# Antibody mutations against an antitoxin VbhA domain-containing protein

Target, antitoxin VbhA domain-containing protein: MAYEPCRYAQRWPELFESLDDDQKQRVSDALANNRLEGWEPQRDDVADLADREAGRIDTAEYIRRTMSKVTGGDPV

Starting antibody Fv (heavy chain H:, light chain L:, target residues unprefixed, each chain numbered sequentially): VH: QVQLVQSGAEVKKPGASVKVSCKASGYTFRSSLMHWVRQAPGQGLEWMGETLQLYGFITYNEKFKGKATMTRDTSTSTAYMELSSLRSEDTAVYYCTILDLSPVPGNYWGQGTLVTVSS VL: DIVMTQTPLSLSVTPGQPASISCRSSQSLEGGYGSSSLEWYLQKPGQSPKLLIYKGSERASGVPDRFSGSGSGTGFTLKISRVEAEDVGVYYCFQGRFSRNTFGGGTKLEIK

Folding the sequences together gives this model.
């Protein structure tokens, strides 16, 4: 089954260029399941997902990057 | 200290659904990548999917797309996994786990939830 | 999916003797970040799995030094230099390099 670009792949196609169709689909699925009300993935959020999927960063670095975007408001 | 406490064992008939809960404490729930793993009786461990709790990004193992639905309630620090259209082959222990908070011995697993599907 | 193949499927070891378990992945577990995305777990009877080795060769805290991990690329080995009765259980290798995580099929260790 051929990959159908999601809205983020249409907006930032360069972030998906290095991924095969299965990888592109997995990134698109993760983005589609976003349920945080009032928040929308930005380019760097999509880039981090693509980087992890490509193996350019590991899961620990991916989590570190996502947490670094959080202001000091998170509960302990 | 980090704890993952799962809901109790369930017995279901074929065709029913079940929702397993996993309540987290001792860390910031939204800062975790949580996984679900199943183990059928006498069988090995099988990865089902992961959720980055901060944004709700979910990746399912293809085998479980359409079978499993992972959700969470960040206000109660609780993750859920619902299994639909249960069959006897869905009989297994289901674990929630945080494989990545602790590359050193603090890798954390729930106690497991046995789901038994029988007629 | 990345296939993880463990050998042997089971082994029976006299206490005090060494044991060796192999894990092979269908794709390289080496990224550009300098370590292998390979872990070893032990599931003792009736318990949840516990981490033994991460990054291919790093022992988790509290794991005795008789356990060691080695290998790179697609081939990895867990060694127990002197098996003890408490080591009974099923050993699993695990990869998390991509967002597709996979366990090996498991290796049952028994005492002879």
């Amino acid at each position: 089954m051929a990959y159908e670009p999601c809205r983020y792949a249409q907006r930032w196609p360069e972030l998906f260029e290095s991924l095969d169709d299965d990888q592109k689909q997995r990134v698109s699925d993760a983005l589609a399941n976003n349920r945080l009300e009032g928040w929308e993935p930005q380019r760097d959020d999509v880039a981090d997902l693509a980087d992890r999927e490509a193996g350019r960063i590991d899961t620990a670095e991916y989590i570190r990057r996502t947490m670094s975007k959080v202001t000091g408001g998170d509960p302990v | 200290q980090v704890q993952l406490v799962q809901s109790g064992a369930e017995v279901k008939k074929p065709g029913a659904s079940v929702k397993v809960s996993c309540k987290a404490s001792g860390y910031t729930f939204r800062s975790s990548l949580m996984h679900w793993v199943r183990q059928a009786p006498g069988q090995g461990l099988e990865w089902m999917g992961e959720t980055l709790q901060l944004y709700g990004f979910i990746t399912y193992n293809e085998k479980f797309k359409g079978k499993a639905t992972m959700t969470r309630d960040t206000s109660t620090s609780t993750a859920y996994m619902e299994l639909s259209s249960l069959r006897s082959e869905d009989t297994a222990v289901y674990y929630c786990t945080i494989l990545d908070l602790s590359p050193v011995p603090g890798n954390y697993w729930g106690q497991g939830t046995l789901v038994t599907v029988s007629s | 999916d990345i296939v993880m193949t463990q050998t042997p499927l089971s082994l029976s070891v006299t206490p005090g003797q060494p044991a060796s378990i192999s894990c092979r992945s269908s794709q390289s577990l080496e990224g550009g970040y300098g370590s292998s995305s390979l872990e070893w777990y032990l599931q003792k009877p009736g318990q949840s799995p516990k981490l033994l080795i991460y990054k291919g060769s790093e022992r988790a805290s509290g794991v005795p030094d008789r356990f060691s991990g080695s290998g790179s690329g697609t081939g990895f080995t867990l060694k127990i230099s002197r098996v003890e009765a408490e080591d009974v259980g099923v050993y699993y290798c695990f990869q998390g390099r991509f967002s597709r995580n996979t366990f090996g099929g498991g290796t049952k260790l028994e005492i002879k």

All structures and binding effects here are computed predictions, and none has been measured.

## Mutant 1

Q: H:S31 rests on M67, H:Y55 on L36, W39 and T66, and L:Y33 on G55, I57 and D58, while L:R100 lies against the like-charged R26. In what direction, if any, would H:S31L, H:Y55K, L:Y33D and L:R100P move predicted binding?

A: Downward, and the starting design remains the parent sequence. No reliable complex emerges. Trading contacting aromatic rings for charges may be costly, especially with an aspartate near D58.

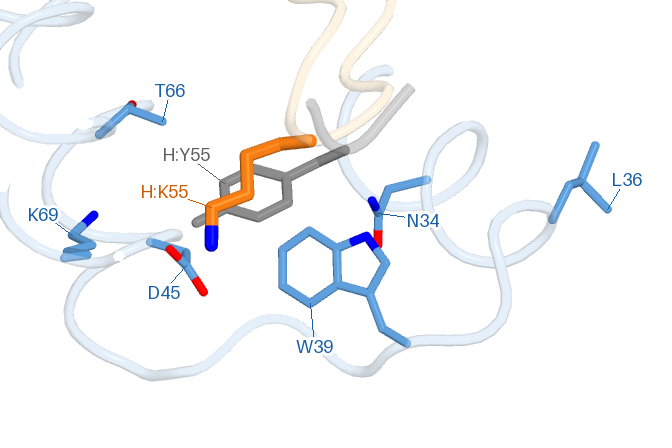
H:Y55K near L36, W39 and T66, with the old side chain gray, the new one orange and target residues blue. In every panel, a dashed line is a polar contact in that particular model; a bond that most other predictions lack is treated as absent in the text.

## Mutant 2

Q: H:T28 grazes the target's tail around D74, H:L54 meets T66, M67 and V70, H:Y55 meets L36, W39 and T66, and H:D100 meets T59 and I63. With H:T28D, H:L54I, H:Y55F and H:D100I, is predicted binding stronger or weaker?

A: Neither; it is about equal, so the parent stays. H:F55 touches W39, D45 and T66, H:I54 retains only V70, and H:D28 and H:I100 find no lasting partner. H:L99 and H:L101 now reach I63, perhaps offsetting the losses.

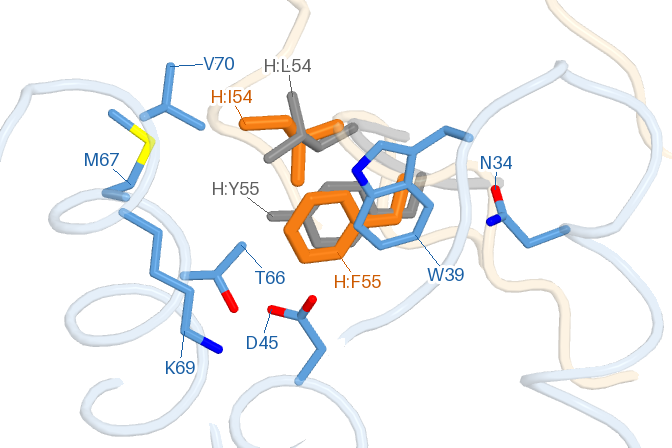
H:Y55F and H:L54I beside W39, D45, T66 and V70.

## Mutant 3

Q: H:R30 forms a salt bridge with D74, H:L54 covers T66, M67 and V70, and L:R97 skims R52, A54 and G55. Should I expect H:R30P, H:L54G and L:R97K to boost binding?

A: No, expect a decline; the parent is kept. The binding mode becomes uncertain. Glycine cannot cover the nonpolar surface as leucine does, and proline cannot pair with D74, so either could contribute.

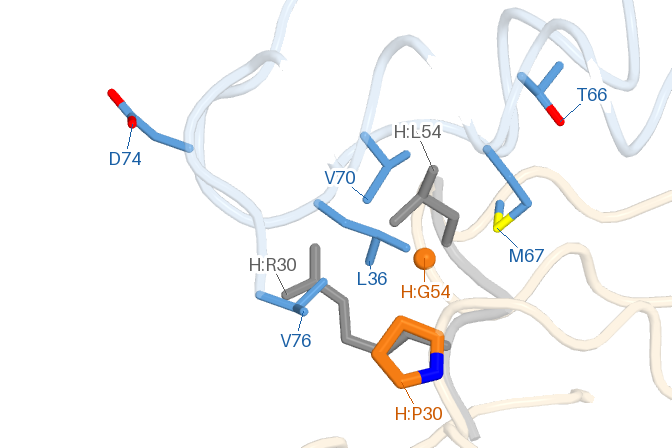
H:L54G and H:R30P with T66, M67, V70 and D74.

## Mutant 4

Q: H:E50 pairs with R52, H:Y55 lies against L36, W39 and T66, and L:R100 adjoins R26. Which way, if any, would H:E50K, H:Y55S and L:R100T move predicted binding?

A: Sharply downward, leaving the parent in place. The complex cannot be modelled with confidence. Lysine would likely repel R52, and serine offers W39 much less surface than a ring does.

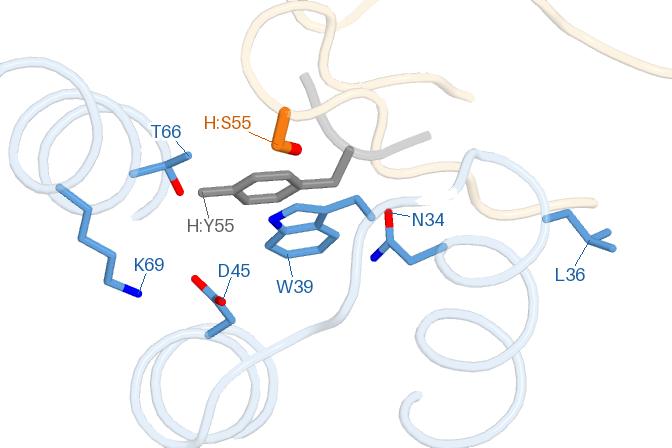
H:Y55S near L36, W39 and T66.

## Mutant 5

Q: H:Y55 in CDR-H2 contacts L36, W39 and T66, and L:R100 in CDR-L3 puts a positive charge beside R26. Pick the word for the predicted binding of the H:Y55F, L:R100L variant: stronger or weaker?

A: Stronger, and this becomes the parent sequence. H:F55 nestles against W39, D45 and K69, while L:L100 still touches R26. The L:G96 backbone gains a hydrogen bond to T59, though H:F57 loses W39. Removing charge repulsion while preserving a ring by W39 is a plausible explanation, but neither mutation is tested alone.

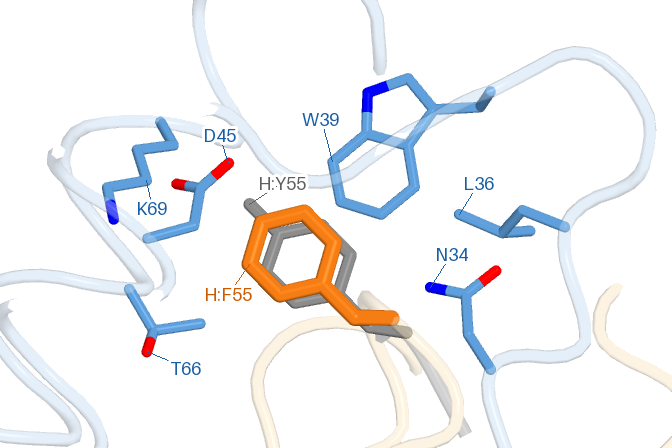
H:Y55F among W39, D45, T66 and K69.

## Mutant 6

Q: H:R30 bridges to D74, H:L52 sits on Y62 and T66, L:G32 brushes G55, and L:Y33 lies along I57 and D58. Should I expect a boost from H:R30N, H:L52A, L:G32E and L:Y33G?

A: No, a decline is predicted, and the parent stands. L:E32 reaches R56, but H:N30 only grazes M67, H:A52 hardly meets Y62, and L:G33 has no stable contact. The smaller side chains probably surrender more than the glutamate adds.

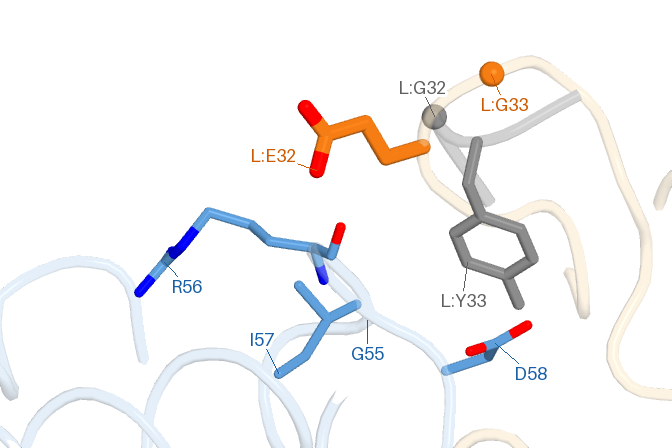
L:Y33G and L:G32E beside G55, R56, I57 and D58.

## Mutant 7

Q: H:E50 pairs with R52, H:L101 has no regular partner, L:G32 brushes G55, and L:R97 skims R52 and G55. Where would H:E50Y, H:L101P, L:G32A and L:R97D take predicted binding?

A: Far downward, so none is kept. No dependable binding mode appears. Tyrosine cannot replace the charge pairing with R52, and proline may also distort CDR-H3.

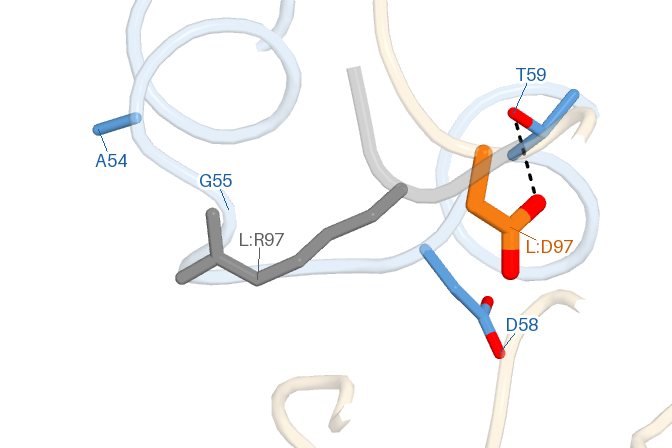
L:R97D near A54, G55, D58 and T59.

## Mutant 8

Q: L:G32 lightly touches G55, the L:G96 backbone hydrogen-bonds to T59, and L:S99 hydrogen-bonds to E53. Is predicted binding stronger or weaker with L:G32V, L:G96T and L:S99A?

A: Neither; it is much the same, and the parent stays. L:V32 meets I57 and E61, L:T96 bonds to T59 through its backbone, and L:S37 bonds to D58. L:A99 rests on R52 and E53 but lacks the hydroxyl for serine's bond, and L:Y33 loses I57. Gains and losses seem to cancel.

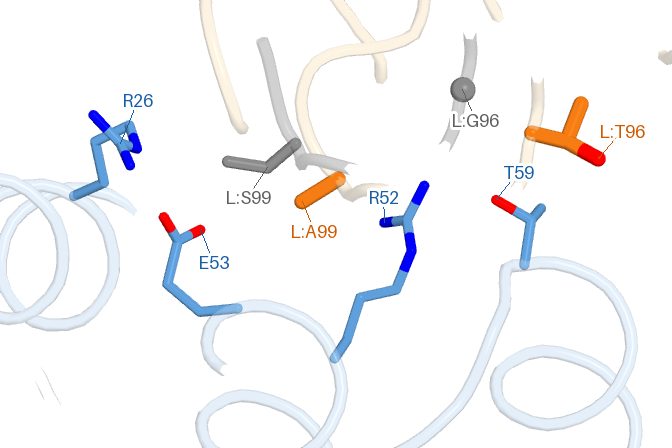
L:S99A and L:G96T with R26, R52, E53 and T59.

## Mutant 9

Q: H:P103 makes no lasting contact, L:G32 brushes G55, and L:S99 bonds to E53. Should I expect H:P103D, L:G32V and L:S99A to boost binding?

A: No, expect a decline; the parent carries on. H:D103 finds no partner, L:V32 and L:A99 only graze the target, and H:D100 and H:S102 lose I63. Replacing proline may loosen CDR-H3, although this mutant also differs from mutant 8 in lacking L:G96T.

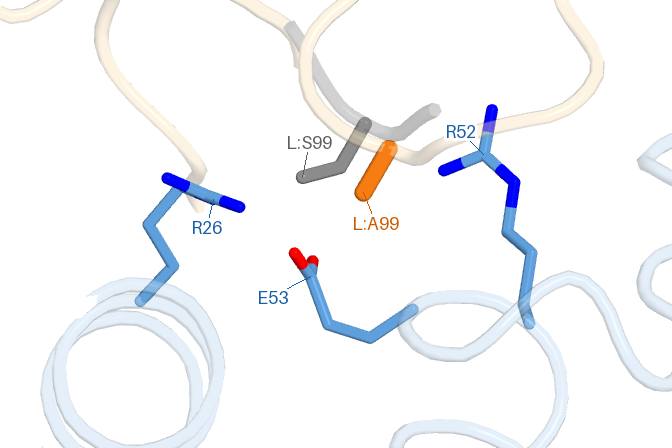
L:S99A beside R26, R52 and E53.

## Mutant 10

Q: H:G56 skims A30, N33 and N34, H:I58 touches N33 and bonds to it through the backbone, and L:Y33 covers I57 and D58. In what direction, if any, would H:G56K, H:I58Y and L:Y33R move predicted binding?

A: Steeply downward, and the parent is retained. The antibody's placement becomes unreliable. Larger side chains may crowd the helix carrying N33, or CDR-H2 may need glycine's backbone flexibility at H:56.

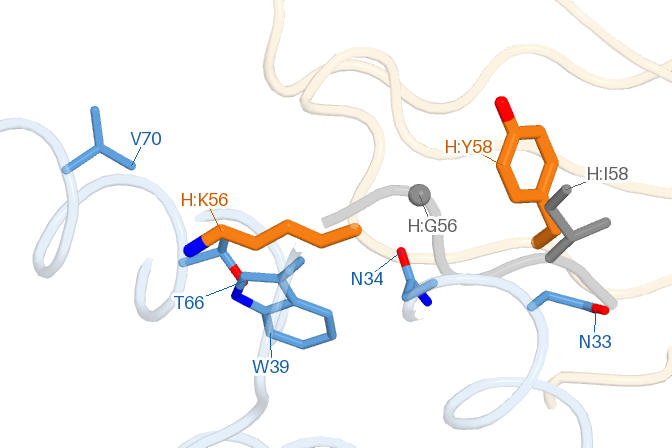
H:G56K and H:I58Y near N33, N34 and W39.

## Mutant 11

Q: H:I58 lies against N33 and forms a backbone hydrogen bond to it, while H:L101 and L:S37 have no persistent contacts. Choose the word for predicted binding with H:I58S, H:L101F and L:S37Q: stronger or weaker?

A: Stronger, and all three enter the parent sequence. H:S58 just brushes A30, L:Q37 brushes D58, and H:F101 has no steady partner. The H:R30 backbone gains a hydrogen bond to D74, but these contacts do not readily explain the improvement.

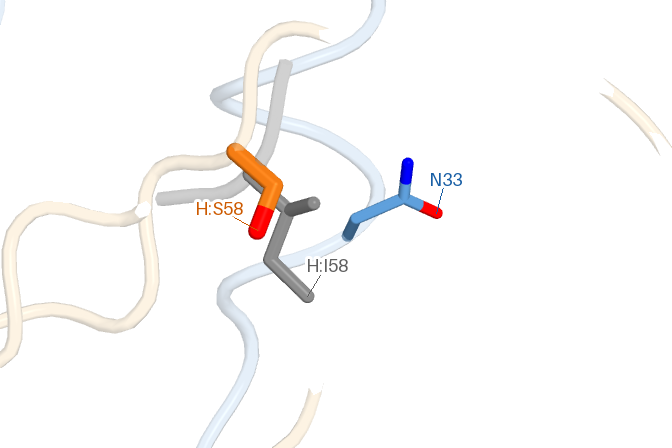
H:I58S beside N33.

## Mutant 12

Q: H:T28 touches D74, and H:R30 engages V70, G72 and D74, the last through a salt bridge. H:G106 has no regular contact, and L:Q37 grazes D58. Should I expect a boost from H:T28D, H:R30T, H:G106K and L:Q37Y?

A: No, expect a large decline; the parent stays. The antibody shifts, and L:Y37 settles on D58, but H:D28 has no lasting contact and H:T30 only skims M67. Aspartate may repel D74 just as the arginine is lost. However, H:T28D appears in mutant 2 without a net penalty, so the cause is unclear.

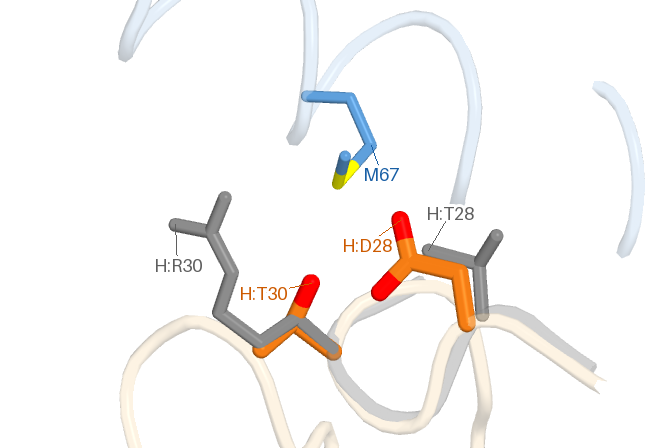
H:R30T and H:T28D near M67, with the old binder overlaid on the new pose.

## Mutant 13

Q: H:F57 sits among A30, L31, N34, W39 and L49, and L:S99 hydrogen-bonds to E53. Which way, if any, would H:F57Y and L:S99K move predicted binding?

A: Far downward, so both are dropped. No trustworthy complex results. The largely nonpolar pocket may not accommodate tyrosine's hydroxyl, while lysine, though complementary to E53, would approach R26 and R52.

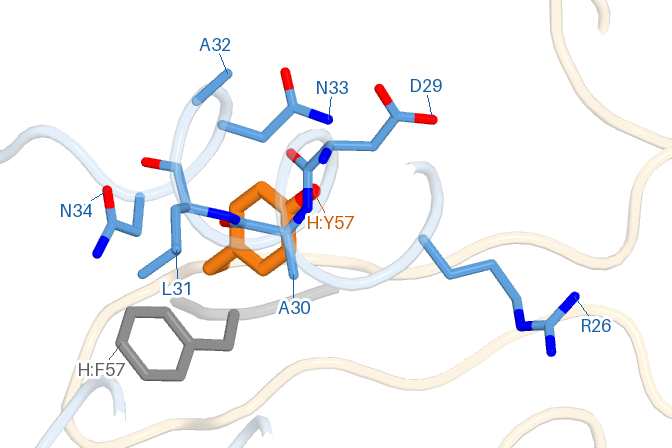
H:F57Y near A30, L31 and N34, with the variant overlaid on the earlier design's pose.

## Mutant 14

Q: H:F29 touches D74 and bonds to it through the backbone, H:L52 meets Y62 and T66, H:F57 occupies the pocket by L31 and W39, and H:S58 brushes A30. Is predicted binding stronger or weaker after H:F29W, H:L52F, H:F57G and H:S58E?

A: Much weaker, and the parent is unchanged. The model finds no convincing placement. Glycine would leave the pocket empty, and the bulkier rings may add crowding.

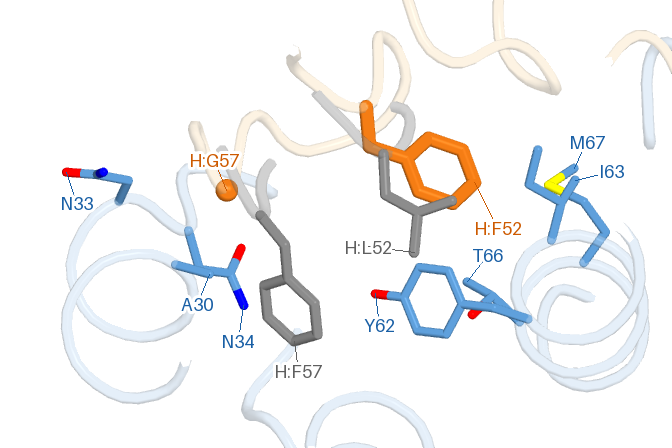
H:F57G and H:L52F with A30, N34, Y62 and T66.

## Mutant 15

Q: H:F29 and H:R30 both hold D74, with H:R30 also reaching V70 and G72. H:E50 pairs with R52, and L:G96 grazes T59. Should I expect H:F29K, H:R30N, H:E50D and L:G96R to boost binding?

A: No, expect little change; the parent stays. In a shifted pose, H:K29 and H:N30 release D74, but H:D50 preserves the R52 salt bridge. H:G56 and H:S58 gain hydrogen bonds to N33, and the L:R96 backbone bonds to T59. The D74 contacts thus appear replaceable, and aspartate seems an acceptable partner for R52.

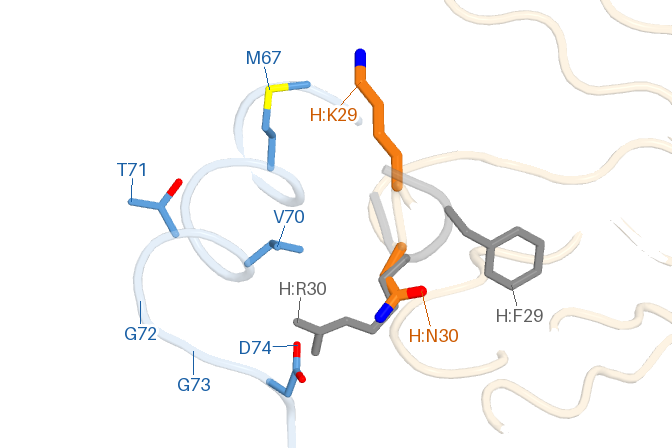
H:R30N and H:F29K near M67, V70, G72 and D74.

## Mutant 16

Q: H:F29 holds D74, H:S31 touches M67, H:F57 fills the pocket by L31, W39 and L49, and L:N101 skims R52. Where would H:F29N, H:S31T, H:F57G and L:N101F take predicted binding?

A: Sharply downward, so the parent remains. The pose changes, with H:T31 meeting M67 and V76 and L:F101 meeting R52. However, H:N29 loses D74, H:G57 merely brushes A30 and N33, and H:L52 leaves Y62 and T66. The vacated pocket is a likely cause, consistent with mutant 14.

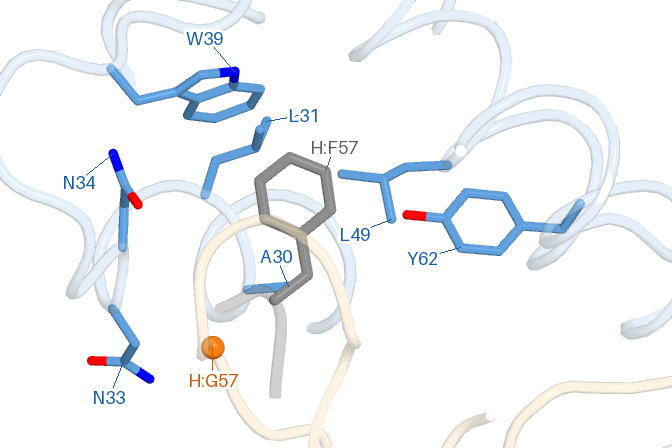
H:F57G with A30, L31, N34, W39 and L49.

## Mutant 17

Q: In CDR-H3, H:D100 touches T59 and H:S102 grazes I63 and M67. L:G32 has no stable contact, and L:G96 brushes T59. Pick the word for predicted binding with H:D100L, H:S102L, L:G32V and L:G96T: stronger or weaker?

A: Stronger, making this the parent sequence. H:L100 covers T59, A60 and I63, and H:L102 covers A60, I63 and M67. L:V32 meets R56 and I57, while L:T96 only skims T59. Leucines plausibly suit this hydrophobic helix face better than polar side chains. Hydrophobicity alone may not suffice, since H:I100 makes no lasting contact in mutant 2.

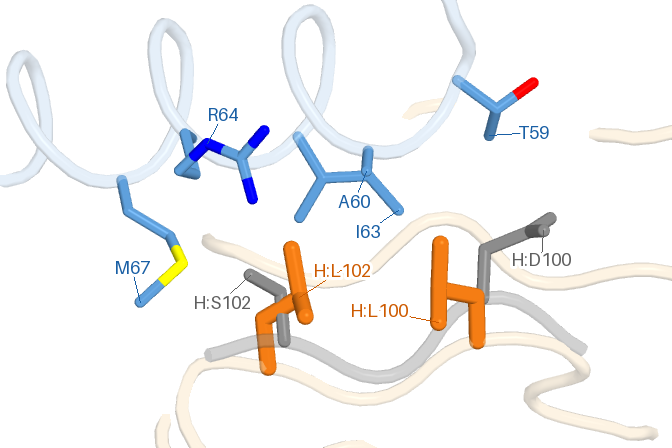
H:S102L and H:D100L against T59, A60, I63 and M67.

## Mutant 18

Q: H:E50 forms a salt bridge with R52, and the H:G56 backbone hydrogen-bonds to N33. Should I expect H:E50Y and H:G56S to boost binding?

A: No, expect a large decline; the parent is kept. No well-defined complex emerges. Losing the acid opposite R52 is a likely cause, as in mutants 4 and 7, though serine could also disturb the CDR-H2 backbone.

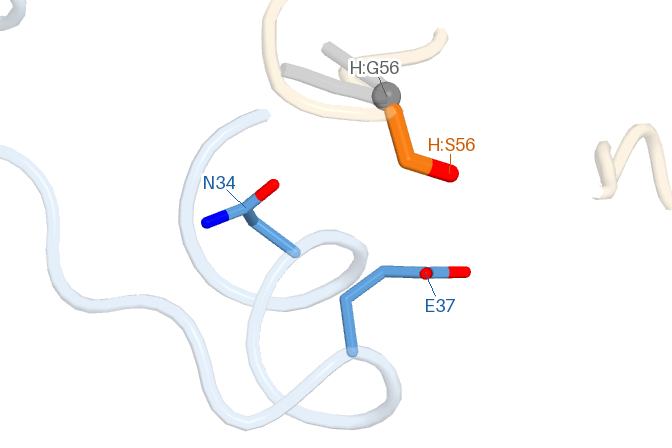
H:G56S near N34 and E37.

## The best design

Mutant 17 is the best overall, with a confidently modelled interface and far stronger predicted binding than the start. It carries H:Y55F, H:I58S, H:D100L, H:L101F, H:S102L, L:G32V, L:S37Q, L:G96T and L:R100L.

Final sequence: VH: QVQLVQSGAEVKKPGASVKVSCKASGYTFRSSLMHWVRQAPGQGLEWMGETLQLFGFSTYNEKFKGKATMTRDTSTSTAYMELSSLRSEDTAVYYCTILLFLPVPGNYWGQGTLVTVSS VL: DIVMTQTPLSLSVTPGQPASISCRSSQSLEGVYGSSQLEWYLQKPGQSPKLLIYKGSERASGVPDRFSGSGSGTGFTLKISRVEAEDVGVYYCFQTRFSLNTFGGGTKLEIK

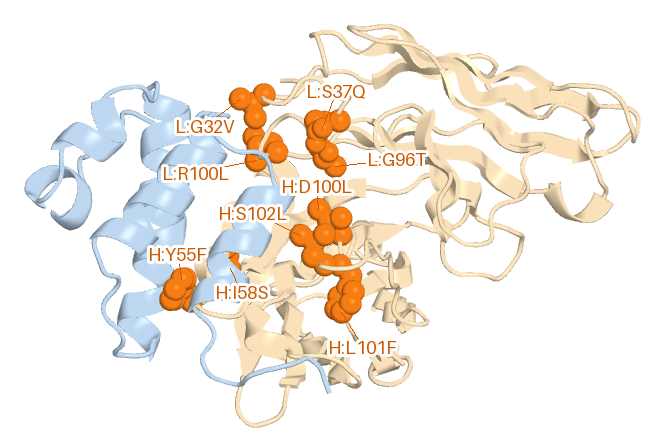
The final complex, with the target pale blue, the binder pale orange and side chains that differ from the start as orange spheres.

## What this target wants

Because mutations come in groups, these preferences are inferences. The predictions favor aromatic and hydrophobic side chains in CDR-H2: phenylalanine at H:57 in the pocket by L31, W39 and L49, a ring at H:55 against W39, and aliphatic residues at H:52 and H:54 along Y62, T66 and V70. Leucines at H:100 and H:102 extend this coverage over A60, I63 and M67. On the light chain, tyrosine at L:33 suits the loop around D58, and leucine at L:100 meets R26 without repulsion.

The favored polar residues are an acid at H:50 for R52, glycine at H:56 and serine at H:58 beside N33, and serine at L:99 for E53. Framework residues H:K65 and H:R72 add modelled salt bridges to D29 and E37, though neither is varied. The contacts with D74 appear less essential.

The predictions argue against removing the negative charge at H:50, replacing H:F57 or H:G56, losing the rings at H:55 and L:33, and cutting H:52 or H:54 down to very small side chains.